# Mutating a nanobody against a DUF2384 domain-containing protein

The target, a DUF2384 domain-containing protein from a Gammaproteobacteria bacterium: MSANLMQVLGGRQVFGARAHRVDLLAEIERGLPIKAYERVAHTLALSPDEEDRLLQVSLRTRARWKRRSRLDPAVSDRVARLARILALAEEVLEDRSHAVGWLREPSESLGGRRPLEVLATDAGAEKVSNLLYQMEYGLYA

The starting binder, a nanobody (VHH): QVQLVESGGALVQPGGSLRLSCAASGFTDTELALRWYRQAPGKEREWVAGMALAIGVTSYEDSVKGRFTISRDDARNTVYLQMNSLKPEDTAVYYCNVNDGKEYWGQGTQVTVSS

Co-folded model of the target and the binder:
Amino acid sequence: MSANLMQVLGGRQVFGARAHRVDLLAEIERGLPIKAYERVAHTLALSPDEEDRLLQVSLRTRARWKRRSRLDPAVSDRVARLARILALAEEVLEDRSHAVGWLREPSESLGGRRPLEVLATDAGAEKVSNLLYQMEYGLYA
Amino acid sequence: QVQLVESGGALVQPGGSLRLSCAASGFTDTELALRWYRQAPGKEREWVAGMALAIGVTSYEDSVKGRFTISRDDARNTVYLQMNSLKPEDTAVYYCNVNDGKEYWGQGTQVTVSS
Repeated sequence: MSANLMQVLGGRQVFGARAHRVDLLAEIERGLPIKAYERVAHTLALSPDEEDRLLQVSLRTRARWKRRSRLDPAVSDRVARLARILALAEEVLEDRSHAVGWLREPSESLGGRRPLEVLATDAGAEKVSNLLYQMEYGLYA
Repeated sequence: QVQLVESGGALVQPGGSLRLSCAASGFTDTELALRWYRQAPGKEREWVAGMALAIGVTSYEDSVKGRFTISRDDARNTVYLQMNSLKPEDTAVYYCNVNDGKEYWGQGTQVTVSS
């Protein structure tokens, strides 16, 4: 799980040569690099409305980042949440394109909501994780 | 150095179609998104659509969903915005954008939808 998480956050492209020894917990607490945010948002093809809703990123927040070059810790935690779910979806579906597609399509198990929509909270992320584990069990059982 | 050049803007009648092009080059990181924005006179620039370049996944602003389609020709390093069922409110300068930690913008191409 954690190795794919680093890749979703951008790996060497974002963290450079130190990527293999990064303490992600400490990085999230301190603030992830802005490039990690952009990598996750780009990979999920997030619209500005989705960025605001899922990551709580306003124009004022972005202005603050430009001065500091790093994300706020709270935004970093939300980015890491999306990254963990994407990493799990990639693992289960064995394809990044299928994983992103699945996250963006309505799900009967979520009452017609998209998995991506419920990732604004830890509770939603847990529900999506459980769906992915159920799919993996069914794929191999 | 990232370079973005938009083209294809024109005057069209309501209900018409138009295809915009964004010639994009200079990427050192292939895991980027290319996004289309537009700016109508007197308004702020607004996001229209985006494509995750590595995997081809797209997303659209609600008012253009079903009418606009973003696509890519890898051989030509060109991303297209196919705009169908055009309305007067689609009148704007259209820009393509890439952000790899720094934002890059093209110069824009004018689309006018008028009777």

The site was mostly helical. One target helix presented Lys35, Glu38, Arg39 and His42 and led into a loop at Ala45 to Ser47, while other helices supplied Arg62, Lys66, Arg96 and Val100. Numbering runs sequentially along each chain, without an antibody scheme.

All structures and binding outcomes here were predicted by computation, and none was measured in an assay. Each trial mutated the best binder so far, called the baseline.

## 1. Alanine in place of Ser59

Ser59, in CDR2, hydrogen-bonded to the backbone of target Ala45. The mutation was predicted to be roughly affinity-neutral and was not kept. Alanine only grazed target Ala45 and Arg104, so the lost hydrogen bond seemed to have been worth little.

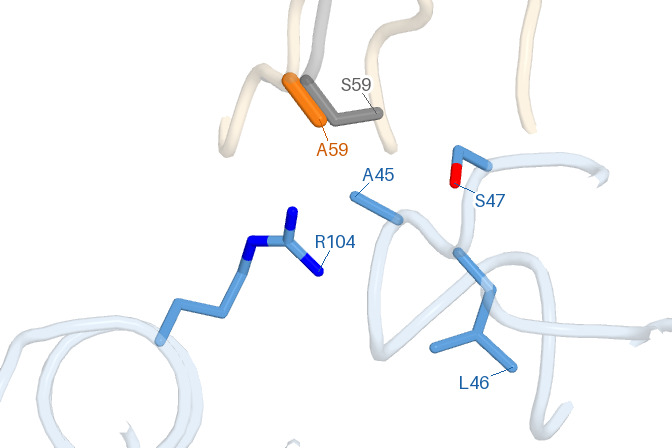
Alanine (orange) in place of Ser59 (gray), with target Ala45, Leu46, Ser47 and Arg104 in blue. Dashes in these pictures mark polar contacts in a single prediction; the description keeps to bonds found in a majority of the models.

## 2. Leucine in place of both Ile55 and Ser59

Ile55, also in CDR2, lay against target Arg96, Ser97 and Val100, while Ser59 bonded to target Ala45. One would expect this variant to bind far more weakly than the baseline. It could not be placed reliably on the target, and this trial alone could not separate the two mutations.

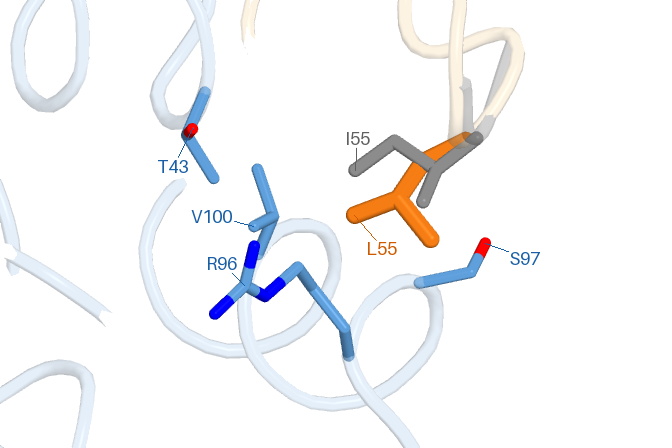
Leucine in place of Ile55, overlaid on the baseline pose, with target Thr43, Arg96, Ser97 and Val100.

## 3. Proline in place of Ala33

Ala33, in CDR1, rested on target His42. Once proline was introduced, the nanobody became a much weaker predicted binder, with no dependable binding geometry. Proline lacks a backbone amide hydrogen and restricts the chain, so it may have distorted this segment.

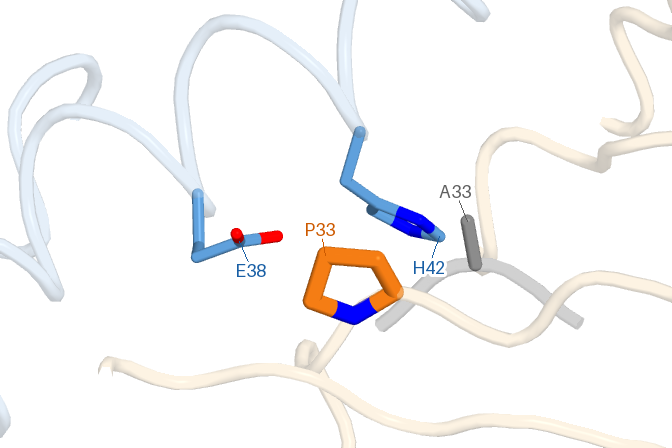
Proline in place of Ala33, with target Glu38 and His42.

## 4. Aspartate in place of Val57

Val57, in CDR2, contacted target Ala45 and Val100. The prediction marked this mutation as strongly affinity-reducing. No trustworthy complex emerged, but a carboxylate between two nonpolar side chains would probably shed water without gaining a partner.

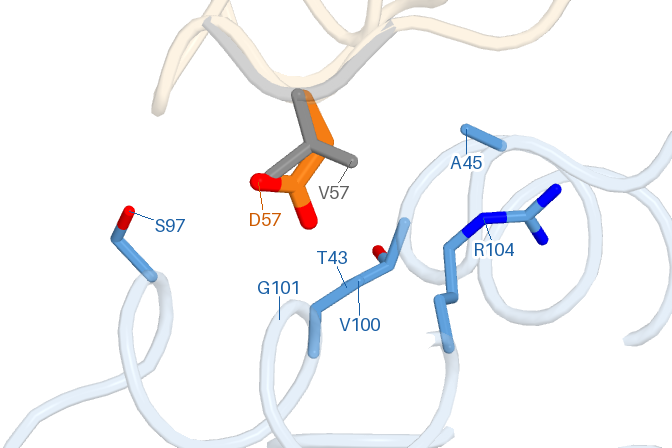
Aspartate in place of Val57, overlaid on the baseline pose, with target residues including Ala45, Ser97 and Val100.

## 5. Tryptophan in place of Thr58

Thr58, in CDR2, only brushed target Ala45 and Arg104. The variant would be expected to bind more weakly than the baseline. Its placement was uncertain, and threonine's marginal contacts did not explain the loss.

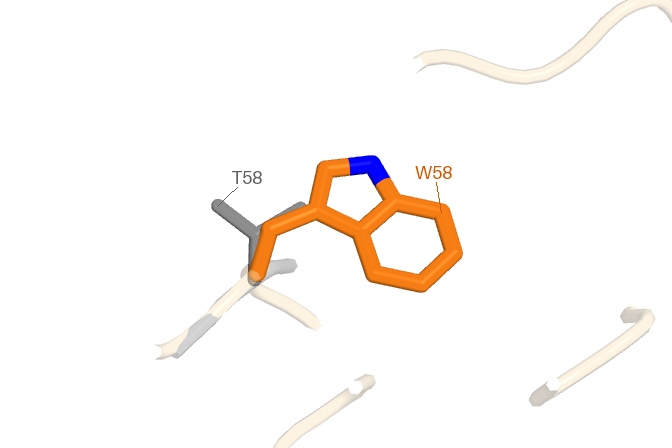
Tryptophan in place of Thr58, overlaid on the baseline pose, with no target residue close enough to draw.

## 6. Aspartate in place of Ser59, tryptophan in place of Asp100

Ser59 bonded to the backbone of target Ala45, and Asp100, in CDR3, just reached target Lys35. With both mutations, the nanobody became a far weaker binder in the model and had no clear position on the target. An acid facing the target's loop and the loss of an acid near its lysine were both plausible causes.

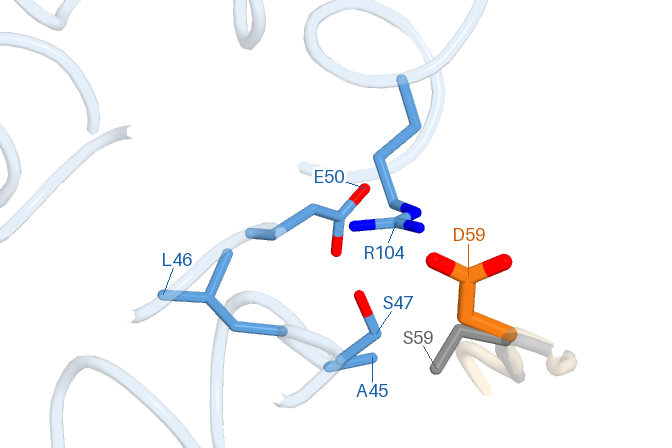
Aspartate in place of Ser59, overlaid on the baseline pose, with target Ala45, Leu46, Ser47, Glu50 and Arg104.

## 7. Lysine in place of Ala33, isoleucine in place of Ser59

The original residues met target His42 and Ala45, respectively. The pair was computed to be strongly affinity-reducing, and its contacts could not be established. Lysine may have buried a charge, or isoleucine may have crowded the target's loop.

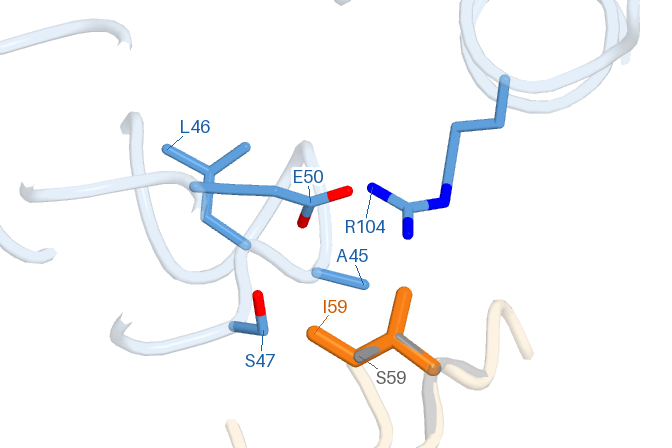
Isoleucine in place of Ser59, overlaid on the baseline pose, with target Ala45, Leu46, Ser47, Glu50 and Arg104.

## 8. Leucine in place of Ile55

Ile55, which touched target Arg96, Ser97 and Val100, was now mutated alone. One would expect about the same binding as the baseline, which stayed unchanged. Leucine retained only the Arg96 contact, and binder Lys65 came near the like-charged target Arg114. This tolerance suggested that the loss in trial 2 came from binder Leu59, alone or in combination.

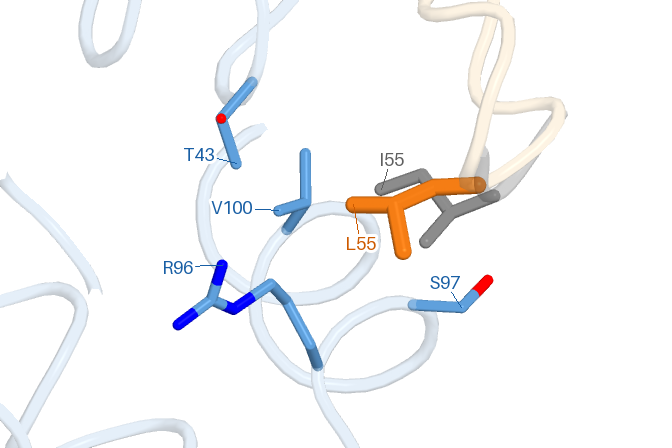
Leucine in place of Ile55, with target Thr43, Arg96, Ser97 and Val100.

## 9. Tyrosine in place of Asn99, aspartate in place of Lys102

In CDR3, Asn99 lay against target Glu38 and hydrogen-bonded to it, whereas Lys102 had no consistent target partner. With these mutations, the nanobody became a tighter predicted binder, and both entered the baseline.

Tyr99 spanned target Glu38 and Arg62, and Asp102 lightly touched target Lys66. Binder Ala52 also met target Thr43, although binder Arg35 approached the like-charged target Arg62. The ring probably offered more packing surface, and the charge reversal probably suited the nearby basic residues, but this trial did not apportion the credit.

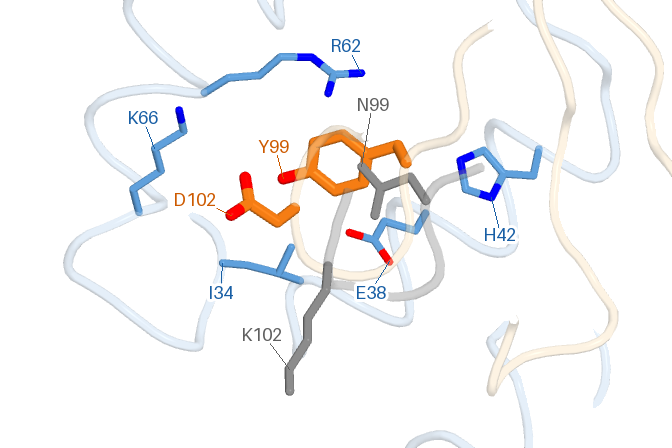
Tyrosine in place of Asn99 and aspartate in place of Lys102, with target Ile34, Glu38, His42, Arg62 and Lys66.

## 10. Alanine in place of Ser59

In the new baseline, Ser59 still bonded to the backbone of target Ala45. The mutation was predicted to be affinity-enhancing and was carried forward. Alanine again only skimmed target Ala45 and Arg104, but binder Tyr99 gained contact with target His42. Since the same mutation had been neutral in trial 1, its value apparently depended on the altered CDR3, perhaps through a small shift in how the binder sat.

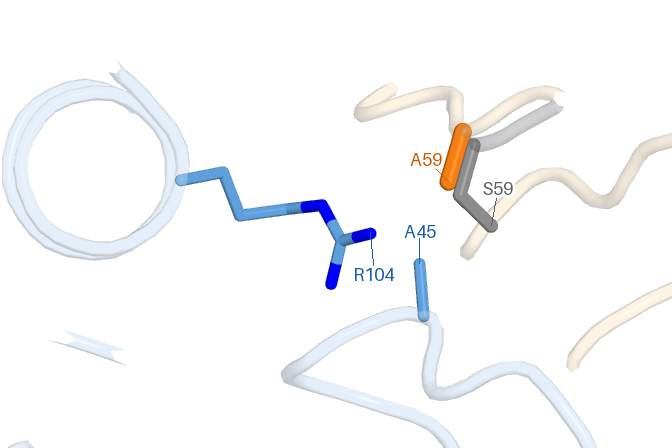
Alanine in place of Ser59, with target Ala45 and Arg104.

## 11. Asparagine in place of Tyr99

Tyr99 now leaned on target Glu38 and His42. One would expect the reverted variant to bind far more weakly than the baseline. Asparagine recovered its hydrogen bond to Glu38 and made a backbone hydrogen bond with His42, and binder Glu31 gained a salt bridge to target Arg96. However, binder Ala52 left target Thr43, and binder Asp100 lost a salt bridge to target Lys35. This reversion isolated the tyrosine's importance and suggested that its packing outweighed the added polar contacts.

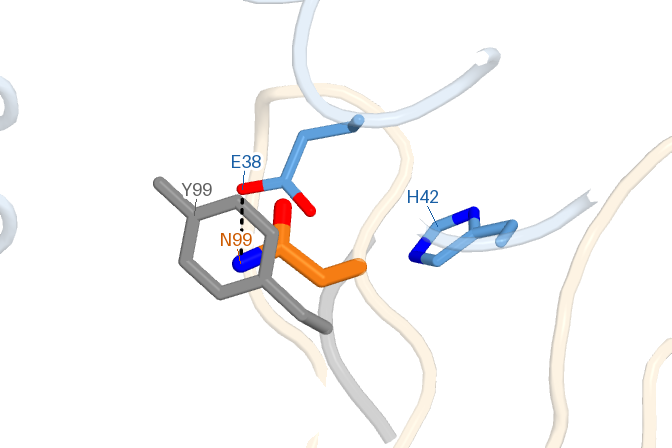
Asparagine in place of Tyr99, with target Glu38 and His42.

## 12. Alanine in place of Leu32

Leu32, in CDR1, made only glancing contact with target His42. Once alanine was introduced, predicted binding became far weaker, and the complex was poorly defined. So slight a contact could not explain this, though leucine may have supported the loop's own shape.

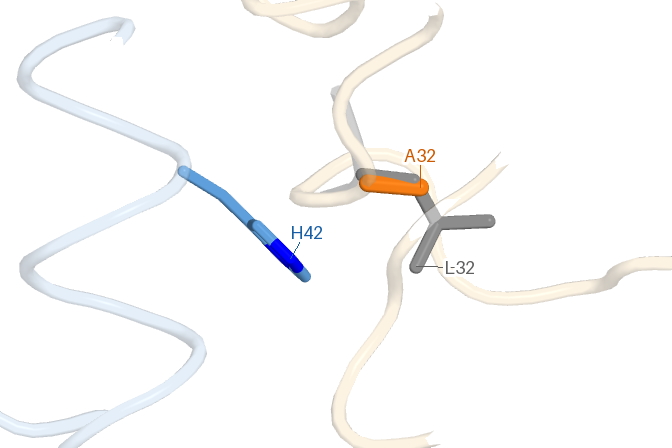
Alanine in place of Leu32, overlaid on the baseline pose, with target His42.

## 13. Valine in place of Ala33

Ala33 still sat against target His42. Valine was computed to be strongly affinity-reducing and gave no reliable arrangement of the two proteins. Its side chain branches right beside the backbone, where there may have been little room.

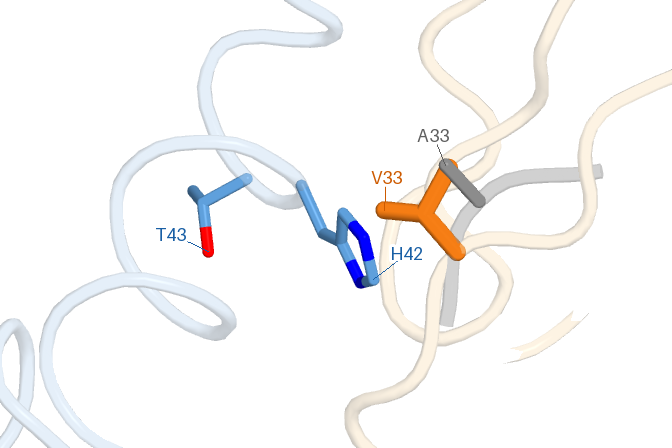
Valine in place of Ala33, with target His42 and Thr43.

## 14. Tyrosine in place of Asp100

Asp100 formed a salt bridge with target Lys35. The variant would be expected to bind much more weakly than the baseline. Its contacts were uncertain, but losing the charge pair was a likely cause, consistent with trial 6, which also put an aromatic residue here.

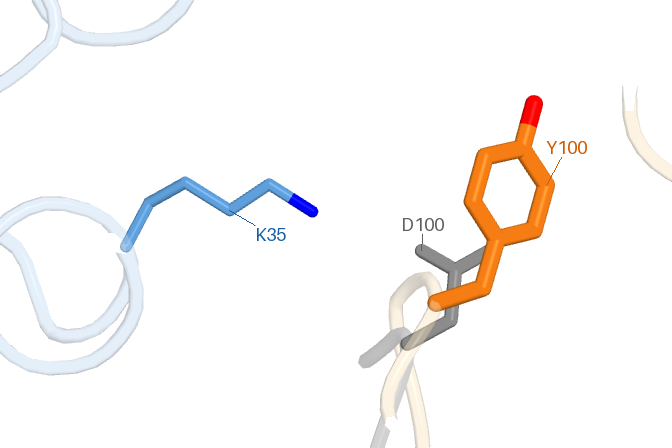
Tyrosine in place of Asp100, overlaid on the baseline pose, with target Lys35.

## 15. Leucine in place of Ala33

Ala33 offered target His42 just a methyl side chain. With leucine, the nanobody became a far tighter predicted binder and the new baseline.

Leu33 reached both His42 and Ala45 on the target. Binder Arg35 gained a hydrogen bond to the backbone of target Leu46, and binder Tyr99 traded target His42 for target Tyr37, although binder Asp29 drew near the like-charged target Glu38. Leucine branches one carbon farther out than valine, which may have let it clear a narrow spot and fill nonpolar space beyond.

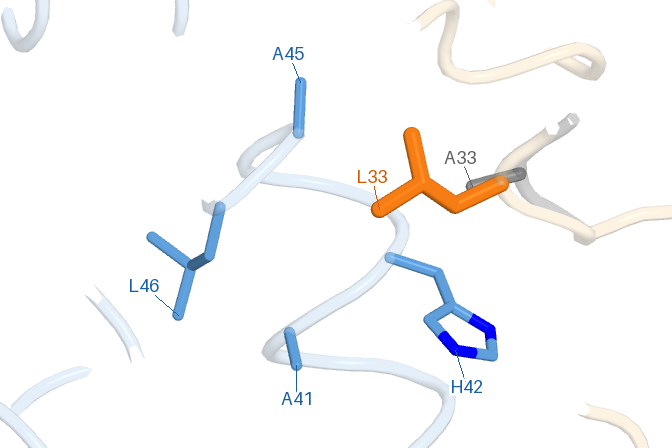
Leucine in place of Ala33, with target Ala41, His42, Ala45 and Leu46.

## 16. Histidine in place of Leu33

Leu33 nestled against target His42 and Ala45. The prediction classed histidine as strongly affinity-reducing. It touched the same two residues, but binder Ala52 lost target Thr43, and binder Asp102 lost its packing and salt bridge with target Lys66. The flat, polar ring probably fitted less well and shifted the wider interface.

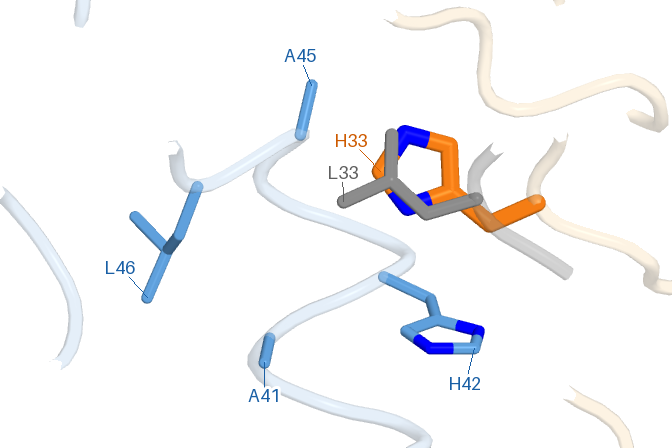
Histidine in place of Leu33, with target Ala41, His42, Ala45 and Leu46.

## 17. Tyrosine in place of Arg35

Arg35, in CDR1, hydrogen-bonded to the backbone of target Leu46 and formed a salt bridge with target Glu51, while lying near the positive target Arg62. One would expect the variant to bind far more weakly than the baseline. No convincing complex was obtained, but the two polar interactions were probably worth more than any relief from repulsion.

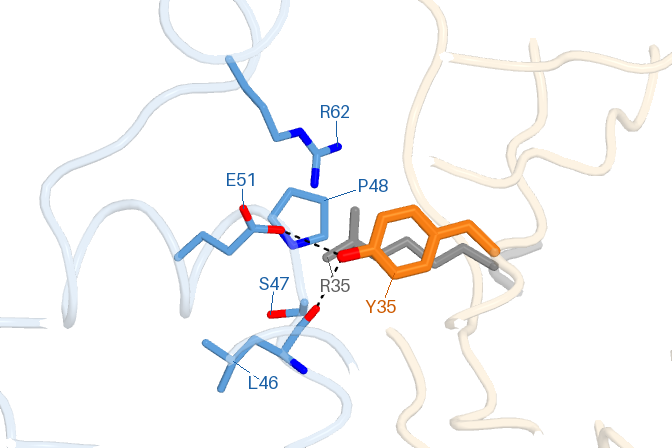
Tyrosine in place of Arg35, with target Leu46, Ser47, Pro48, Glu51 and Arg62.

## The final design and what the target favored

The best design was the one from trial 15: QVQLVESGGALVQPGGSLRLSCAASGFTDTELLLRWYRQAPGKEREWVAGMALAIGVTAYEDSVKGRFTISRDDARNTVYLQMNSLKPEDTAVYYCNVYDGDEYWGQGTQVTVSS

It carried Leu33, Ala59, Tyr99 and Asp102, had a confidently modelled interface, and was predicted to bind far more tightly than the starting nanobody.

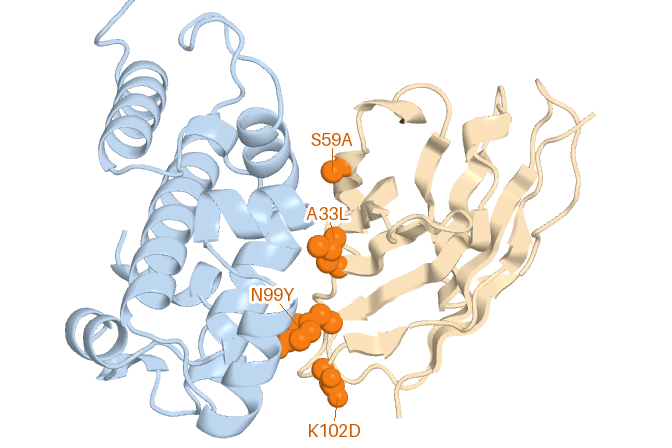
The final complex, with the target pale blue, the binder pale orange and the mutated side chains as orange spheres.

The predictions favored well-fitted packing along the target's Glu38 to Ala45 stretch, with leucine at binder position 33 and tyrosine at 99. In CDR2, they favored nonpolar side chains at 55 and 57, facing the target's Arg96, Ser97 and Val100 patch, and a small residue at 59. Binder Ala52 met target Thr43, and framework Tyr37 and Trp47 covered target Pro48, though these three were never mutated.

Around that packing, the predictions favored complementary charges: binder Arg35 with target Glu51, binder Asp100 with target Lys35, and possibly binder Asp102, never tested alone, with target Lys66. The binder's untested Asp29 and Glu31 paired with target Arg39, and its Glu103 with target Arg62.

They argued against proline, valine or histidine at binder position 33, aspartate at 57, tryptophan at 58, trimming Leu32, and exchanging Arg35 or Asp100 for an aromatic residue. Lysine at 33 and larger residues at 59 also looked unfavorable, though they appeared only in double mutants.